# Substitutions in a minibinder against the YubB ferredoxin-like domain-containing protein

A tryptophan on a strand of the target, the YubB ferredoxin-like domain-containing protein, offers a broad aromatic surface to a binder. A phenylalanine lies nearby, and the surrounding loops carry both acidic residues and arginines.

Target sequence: MPNWCVGTLRVRGTKENLTKFVLEGLQPIDYIGEDLEALKMDDYGRVECSRCWIKGTRRGFILDLEEFICDWNDEGKITIGLEAEFAWGISAEELLQSCKKYGVDMRIHAFECGMCFNQIIEIIDGEITKDEEVKFDDYNWDCICPNIGG

The binder has 63 residues and meets this site mainly through helices 2 and 3.

Starting design: GKSLEEHMQDVRDALGRGDPDAALEEMAKLQVKAEYFALADPSIPDEVERDWQVFDRRLDALQ

Predicted complex (target, then binder):
């Protein structure tokens, strides 16, 4: 079992771009590791998936996805928060490719308590603007949420 | 559904034809399948993890 680097992946973009990212940039996987159909908005404007692979990543997943796309404001940019986990850590370059493909920004502060580090990644306008690893001498004392991930 | 070895072989096949996107997808499925089998045999995820390091090196070579 890998250590999981875990956080809320904030994705920001227009309604159109976020819709494409959610429906096309994520691949649902069932509990036995088999493909499900691509995500679709239901009759109520809802998209849901218990676990989705983030396309282009080495074992990056969105957990417990639930979004009501019909409720998104279509003026300007919208920000959504997705519960994300990444095996051993996050590659900003892998996320960058998805950002460029769908025209979205991404931001995550992720926690990996097993190896006592956090990652801070920010991608704006197709550029990596932050890609930081923060190591802690005493994770349980110094980290604001020391029991997430691992 | 597929066995762990079938998922592993699909990763190897995708890597062998130079298709990193297909390899990444099969690696994600393999992770979820290994977690499913870990319910009965907790050693399986660690065994699969050694193969992941090989897959990661092969992906790096395709870049």
């Amino acid at each position: 079992m890998p250590n999981w680097c875990v956080g809320t992946l904030r994705v920001r973009g227009t309604k159109e771009n976020l819709t494409k990212f959610v429906l096309e940039g994520l691949q649902p996987i069932d509990y036995i590791g088999e493909d499900l159909e691509a995500l679709k908005m239901d009759d109520y404007g809802r998209v849901e998936c218990s676990r989705c692979w983030i396309k282009g990543t080495r074992r990056g997943f969105i957990l417990d996805l639930e979004e009501f796309i019909c409720d998104w404001n279509d003026e300007g940019k919208i920000t959504i928060g997705l519960e994300a986990e990444f095996a051993w850590g996050i590659s900003a370059e892998e996320l960058l490719q998805s950002c460029k493909k769908y025209g979205v920004d991404m931001r995550i502060h992720a926690f990996e308590c097993g190896m006592c580090f956090n990652q801070i990644i920010e991608i704006i306008d197709g550029e990596i603007t932050k890609d930081e690893e923060v190591k802690f001498d005493d994770y349980n004392w110094d980290c604001i949420c020391p029991n997430i991930g691992g | 559904g597929k066995s762990l070895e079938e998922h592993m072989q699909d990763v190897r096949d995708a890597l062998g034809r130079g298709d990193p996107d297909a390899a990444l997808e099969e690696m994600a499925k393999l992770q979820v399948k290994a977690e499913y089998f870990a319910l009965a045999d907790p050693s399986i995820p660690d065994e699969v993890e050694r193969d992941w390091q090989v897959f990661d090196r092969r992906l790096d070579a395709l870049q």

Every structure and binding outcome here comes from computation, not experiment. Each round makes substitutions in the reference, the best design so far, and is judged against it.

## Round 1: Leu4 to Pro and Gln31 to Leu

Binder Leu4, in helix 1, has no lasting target contact. Gln31, in helix 2, lies against target Pro2, Trp4 and Phe61 and hydrogen bonds to Arg59. With proline and leucine in their places, predicted affinity is lower.

Leu31 touches target Arg59, Phe61 and Trp88, but its side chain cannot hydrogen bond, and binder Glu49 loses its salt bridge to Arg59. Proline may also unsettle helix 1, so either substitution could be responsible.

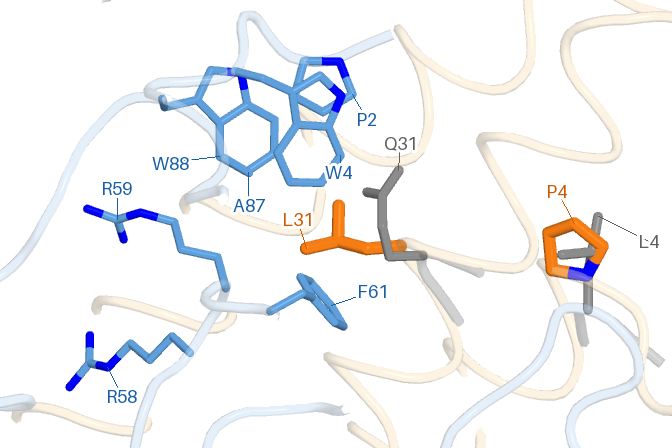
Gln31 to Leu and Leu4 to Pro, with old side chains gray, new ones orange and target residues, including Trp4, Arg59 and Phe61, blue. The close-ups each come from a single predicted structure, whose polar contacts are dashed; some don't hold up in repeat predictions, and the text doesn't count them.

## Round 2: Glu35 to Trp

Glu35, in binder helix 2, touches target Met1 and forms a salt bridge with Arg51. The tryptophan variant is expected to be a much weaker binder.

The indole reaches target Pro2, Trp4, Phe61 and Ala87, while binder Gln31 loses Pro2 and Trp4 and binder Ala28 loses Phe61. The salt bridge also goes, but the likelier cost is that the ring displaces its neighbours in this design.

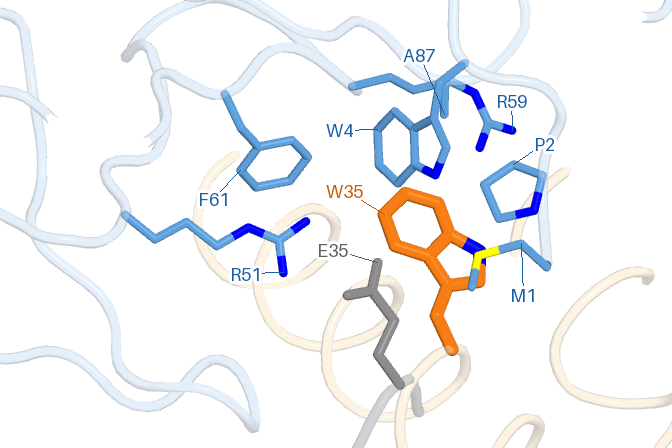
Glu35 to Trp beside target Met1, Pro2, Trp4, Arg51 and Phe61.

## Round 3: Glu35 to Tyr and Leu59 to Trp

Binder Glu35, the partner of target Arg51, changes together with Leu59, which rests against target Arg58 from helix 3. Predicted affinity is far lower.

The variant cannot be placed reliably on the target, so contacts offer no explanation.

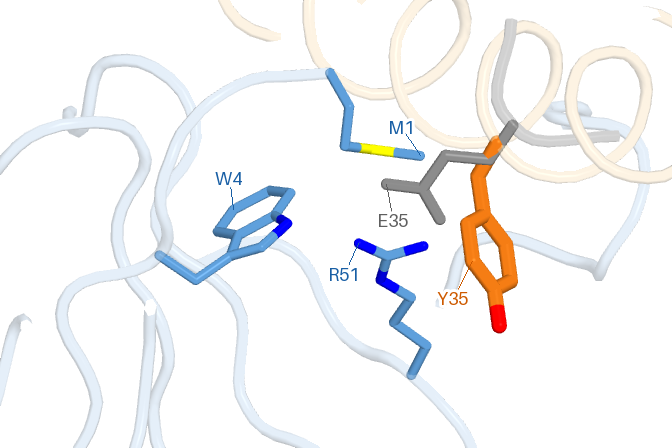
Glu35 to Tyr, overlaid on the reference pose, with target Met1, Trp4 and Arg51.

## Round 4: Glu25 to His

In binder helix 2, Glu25 touches target Trp53 and sits close to Asp35, another negative charge. With histidine here, predicted affinity is higher, and the variant replaces the starting design as the reference.

His25 stays against target Trp53, adds contact with Gln27 and hydrogen bonds to Asp35. The gain probably comes from exchanging charge repulsion for a compatible polar pairing.

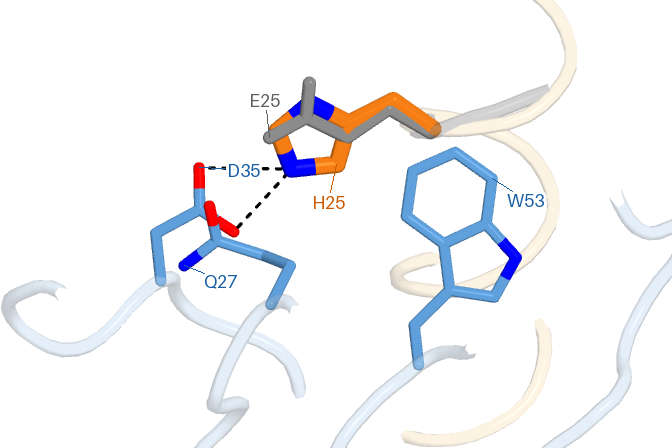
Glu25 to His among target Gln27, Asp35 and Trp53.

## Round 5: Leu24 to Tyr and Lys29 to Gln

Both positions belong to binder helix 2. Leu24 nestles against target Trp53, Gly56 and Arg58, while Lys29 touches target Ile29 and forms a salt bridge with Asp35. The result is expected to be a weaker binder.

Tyr24 adds target Thr57, and Gln29 holds Asp35 by a hydrogen bond alone. Binder His25 also fits less closely against target Gln27 and Asp35. The lost charge pair, the bulkier ring or both may be the cause.

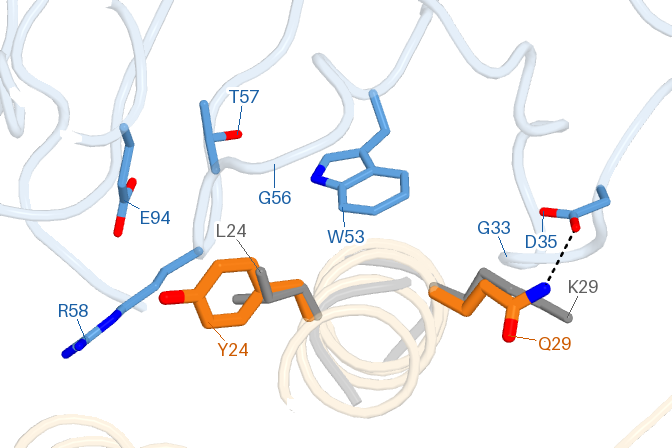
Leu24 to Tyr and Lys29 to Gln with target Asp35, Trp53, Thr57 and Arg58.

## Round 6: Lys33 to His

Binder Lys33, in helix 2, lies along target Ile32, hydrogen bonds to its backbone and forms a salt bridge with Glu34. Histidine leaves predicted affinity about the same and is not carried forward.

His33 retains only the hydrogen bond, which suggests that the salt bridge contributes little.

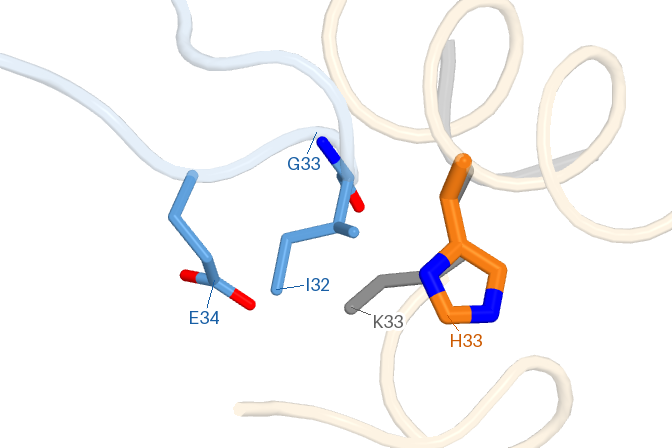
Lys33 to His next to target Ile32, Gly33 and Glu34.

## Round 7: Ala28 to Tyr

The methyl group of Ala28, in binder helix 2, sits against target Trp53 and Phe61. Predicted affinity is lower with tyrosine.

Tyr28 keeps both contacts, extends to target Gln27 and Ile29 and hydrogen bonds to Asp35. However, binder His25 loses its hold on Gln27 and Asp35. The large ring seems to gain its contacts at the expense of a well-placed neighbour.

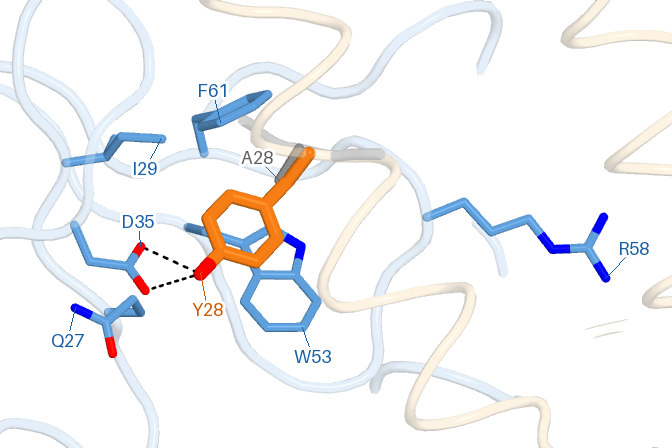
Ala28 to Tyr with target Gln27, Ile29, Asp35, Trp53 and Phe61.

## Round 8: Met27 to Asp

Binder Met27, in helix 2, only grazes target Arg59. The aspartate variant is expected to bind about as strongly as the reference, which stays in place.

Binder Asp27 and Asp56 both gain salt bridges to target Arg59, but binder Glu49 loses its own, along with its hydrogen bond to target Trp88. Gains and losses plausibly cancel as the arginine changes partners.

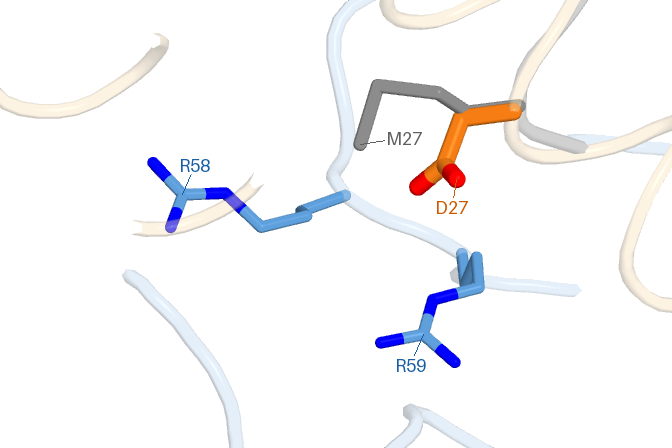
Met27 to Asp near target Arg58 and Arg59.

## Round 9: His25 to Leu and Val32 to Leu

Binder His25 contacts target Gln27, Asp35 and Trp53. Further along helix 2, Val32 is surrounded by target Ile29, Tyr31, Gly33, Arg51 and Phe61. Leucine at both positions is expected to make a weaker binder.

Leu25 keeps only target Trp53, and Leu32 only target Ile29 and Arg51. The missing hydrogen bond to Asp35 and a poorer fit at position 32 are both plausible causes.

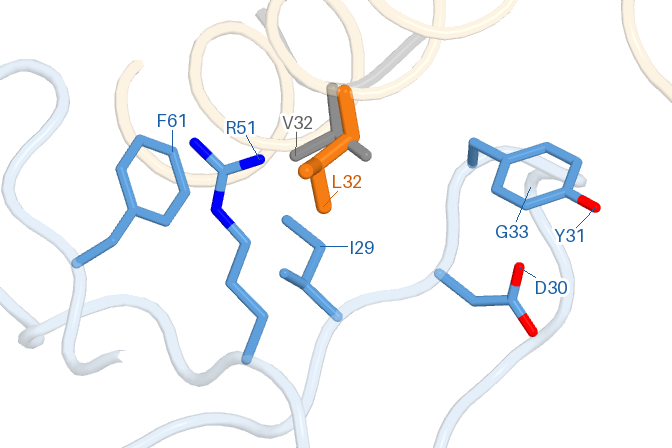
Val32 to Leu with target Ile29, Tyr31, Gly33, Arg51 and Phe61.

## Round 10: Lys33 to Ala and Pro45 to Leu

Binder Lys33 engages target Ile32 and Glu34, while Pro45, in helix 3, touches target Met1. Predicted affinity is higher for the pair, and both substitutions enter the reference.

Ala33 hardly reaches the target. Leu45 still touches Met1 and adds a hydrogen bond between their backbones, perhaps helped by the amide hydrogen that proline lacks. Binder Lys2 and His7 also settle against target Glu34 and Gly33, respectively, possibly using room vacated by the long lysine. Neither substitution can be credited alone.

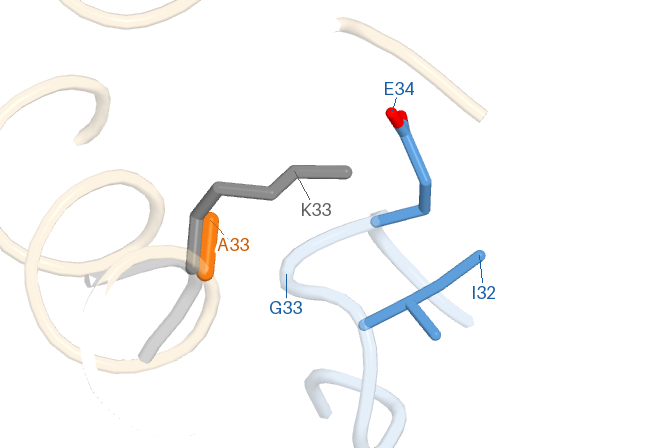
Lys33 to Ala beside target Ile32, Gly33 and Glu34.

## Round 11: Met8 to Arg

Met8, in binder helix 1, makes no consistent contact with the target. Predicted affinity is essentially unchanged with arginine, so methionine stays.

Arg8 finds no partner either, which probably explains the lack of effect.

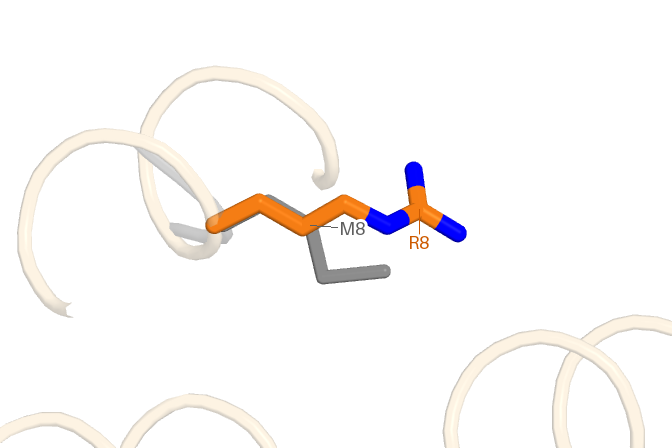
Met8 to Arg, with no target residue near enough to draw.

## Round 12: Glu35 to Trp

In the current reference, binder Glu35 pairs with target Arg51 but no longer touches Met1. This time the tryptophan variant is expected to be a comparable binder, and it is not adopted.

Trp35 lies against target Trp4, Arg51 and Phe61. Binder Gln31 again loses target Pro2, but it keeps Trp4, and binder Ala28 keeps Phe61. This milder disturbance may explain the contrast with round 2: a substitution's effect can depend on the sequence around it.

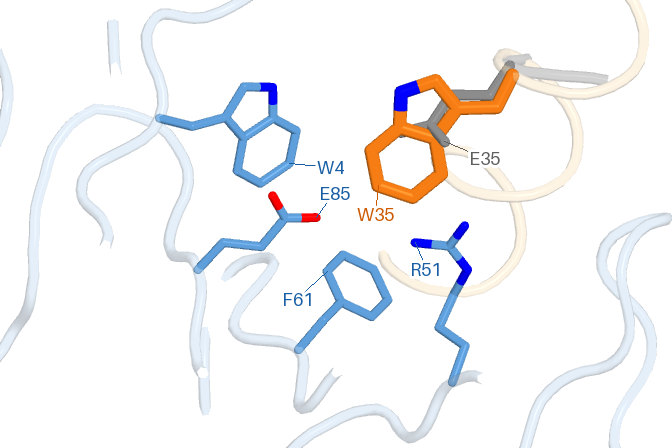
Glu35 to Trp with target Trp4, Arg51, Phe61 and Glu85.

## Round 13: Gly18 to Asn

Gly18 lies in a binder loop without sustained target contact. Asparagine makes little difference to predicted affinity, and the reference stands.

Asn18 likewise stays off the target, and the loop appears to tolerate the added side chain.

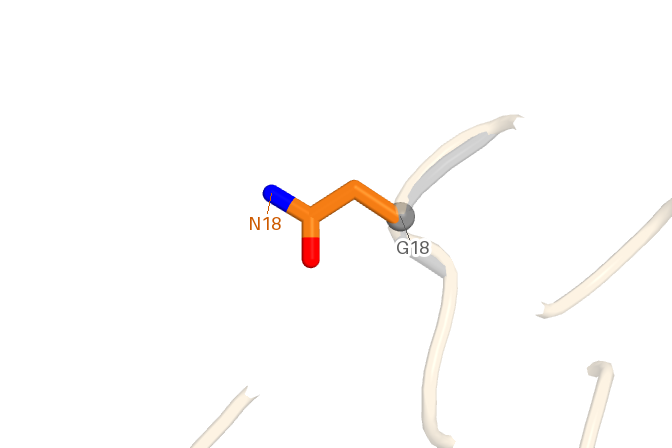
Gly18 to Asn, with no target residue close enough to show.

## Round 14: Glu49 to Asp

From binder helix 3, Glu49 touches target Pro2, forms a salt bridge with Arg59 and hydrogen bonds to Trp88. Predicted affinity holds roughly level with the shorter acid, and glutamate is retained.

Asp49 makes no lasting target contact, and binder Leu45 and Asp46 lose their hydrogen bonds to target Met1. The contacts do not explain why these losses cost so little.

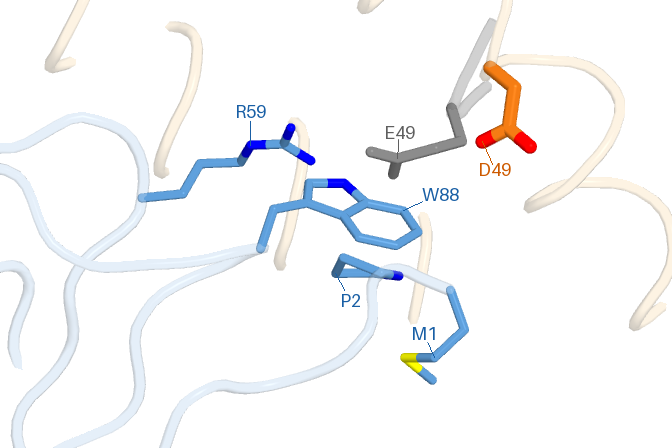
Glu49 to Asp with target Met1, Pro2, Arg59 and Trp88.

## Round 15: Val32 to Ile

Binder Val32 fits among target Ile29, Tyr31, Gly33, Arg51 and Phe61. The isoleucine variant is expected to bind similarly, so valine remains.

Isoleucine preserves all these contacts, unlike the leucine of round 9. Both valine and isoleucine branch at the beta carbon, a shape that may suit this spot.

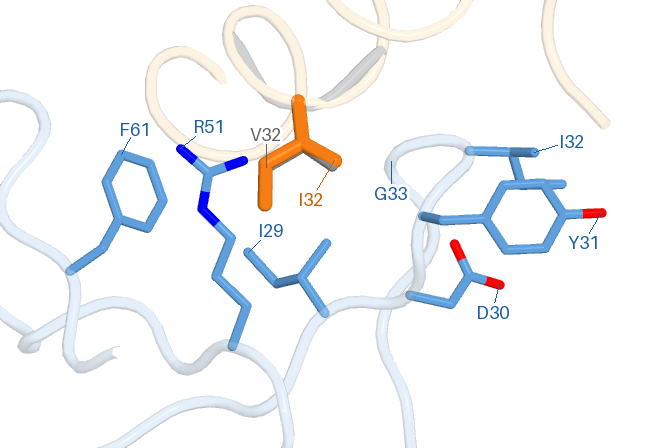
Val32 to Ile among target Ile29, Tyr31, Gly33, Arg51 and Phe61.

## Round 16: His25 to Val and Asp46 to Ile

Binder His25 touches target Gln27 and Trp53 and hydrogen bonds to Asp35. Asp46, in binder helix 3, hydrogen bonds to the backbone of target Met1. With both made nonpolar, predicted affinity is lower.

Val25 reaches only Trp53, and Ile46 just brushes Met1. The Asp46 bond also disappears in rounds 6, 8 and 14 without evident cost, so losing histidine is the likelier cause.

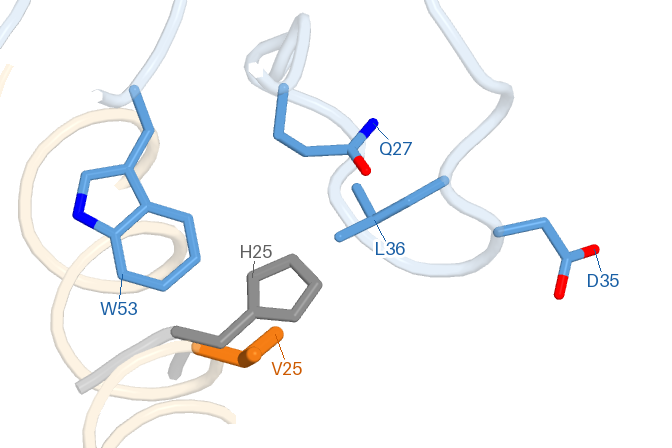
His25 to Val with target Gln27, Asp35, Leu36 and Trp53.

## Round 17: Trp52 to Leu

Trp52, in binder helix 3, leans on target Arg59. The leucine variant is expected to be a stronger binder and becomes the reference.

Leu52 maintains that contact, and binder Asp56 gains a salt bridge to Arg59. Unlike in round 8, binder Glu49 keeps its own. The smaller side chain may give the arginine room to reach both acids.

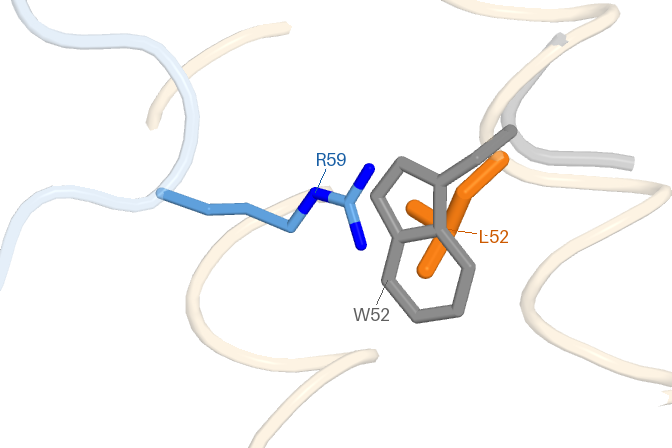
Trp52 to Leu beside target Arg59.

## Round 18: Lys2 to Arg and Met8 to Arg

Lys2, in the binder's opening loop, touches target Glu34 and makes a backbone hydrogen bond to it, while binder Met8 has no regular partner. Predicted affinity is about the same with both arginines, and neither is kept.

Arg2 adds a salt bridge to Glu34, binder His7 gains a hydrogen bond to it, and Arg8 remains unengaged. As in round 6, pairing with this charge seems to matter little, perhaps because water competes for it.

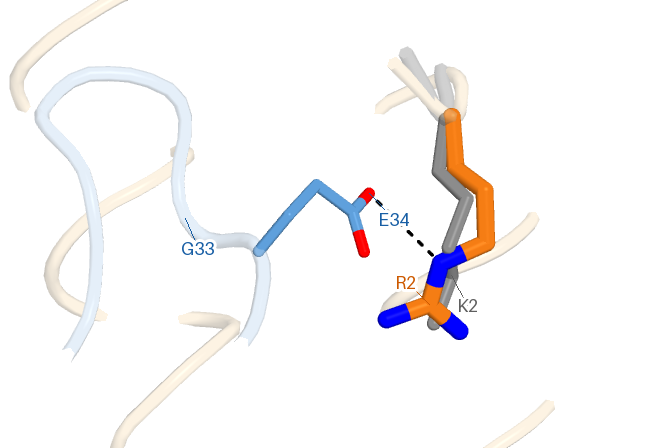
Lys2 to Arg near target Gly33 and Glu34.

## The final reference: Glu25 to His, Lys33 to Ala, Pro45 to Leu and Trp52 to Leu

The round 17 variant ranks best overall. Its interface is modelled with confidence, and its predicted affinity is far higher than that of the starting design.

Final design: GKSLEEHMQDVRDALGRGDPDAALHEMAKLQVAAEYFALADPSILDEVERDLQVFDRRLDALQ

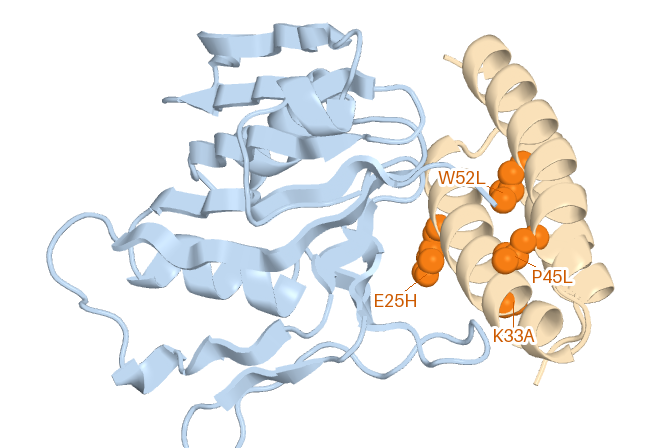
The final complex, with the target pale blue, the binder pale orange and side chains that differ from the start as orange spheres.

## What this target wants from a binder

On binder helix 2, the predictions favor compact nonpolar side chains against target Trp53 and Phe61: leucine at 24, alanine at 28 and valine or isoleucine at 32. Beside them, they favor partners for target Asp35, most clearly histidine at 25. Binder Lys29, which also pairs with Asp35, and Gln31, which hydrogen bonds to target Arg59, look worth keeping, although they, like Leu24, change only in paired substitutions.

On helix 3, the predictions favor leucine over tryptophan at 52, with acids at 56 and 60 facing the target's Arg58 and Arg59 loop. Leucine at 45, against target Met1, is favored in combination with alanine at 33. The substitutions tried at binder positions 2, 8, 18, 27 and 49 make little predicted difference.

The predictions argue against an acid at binder position 25, and probably against a purely nonpolar residue there. They also disfavor large rings that displace neighbouring contacts, as at position 28 and, depending on the surrounding sequence, position 35.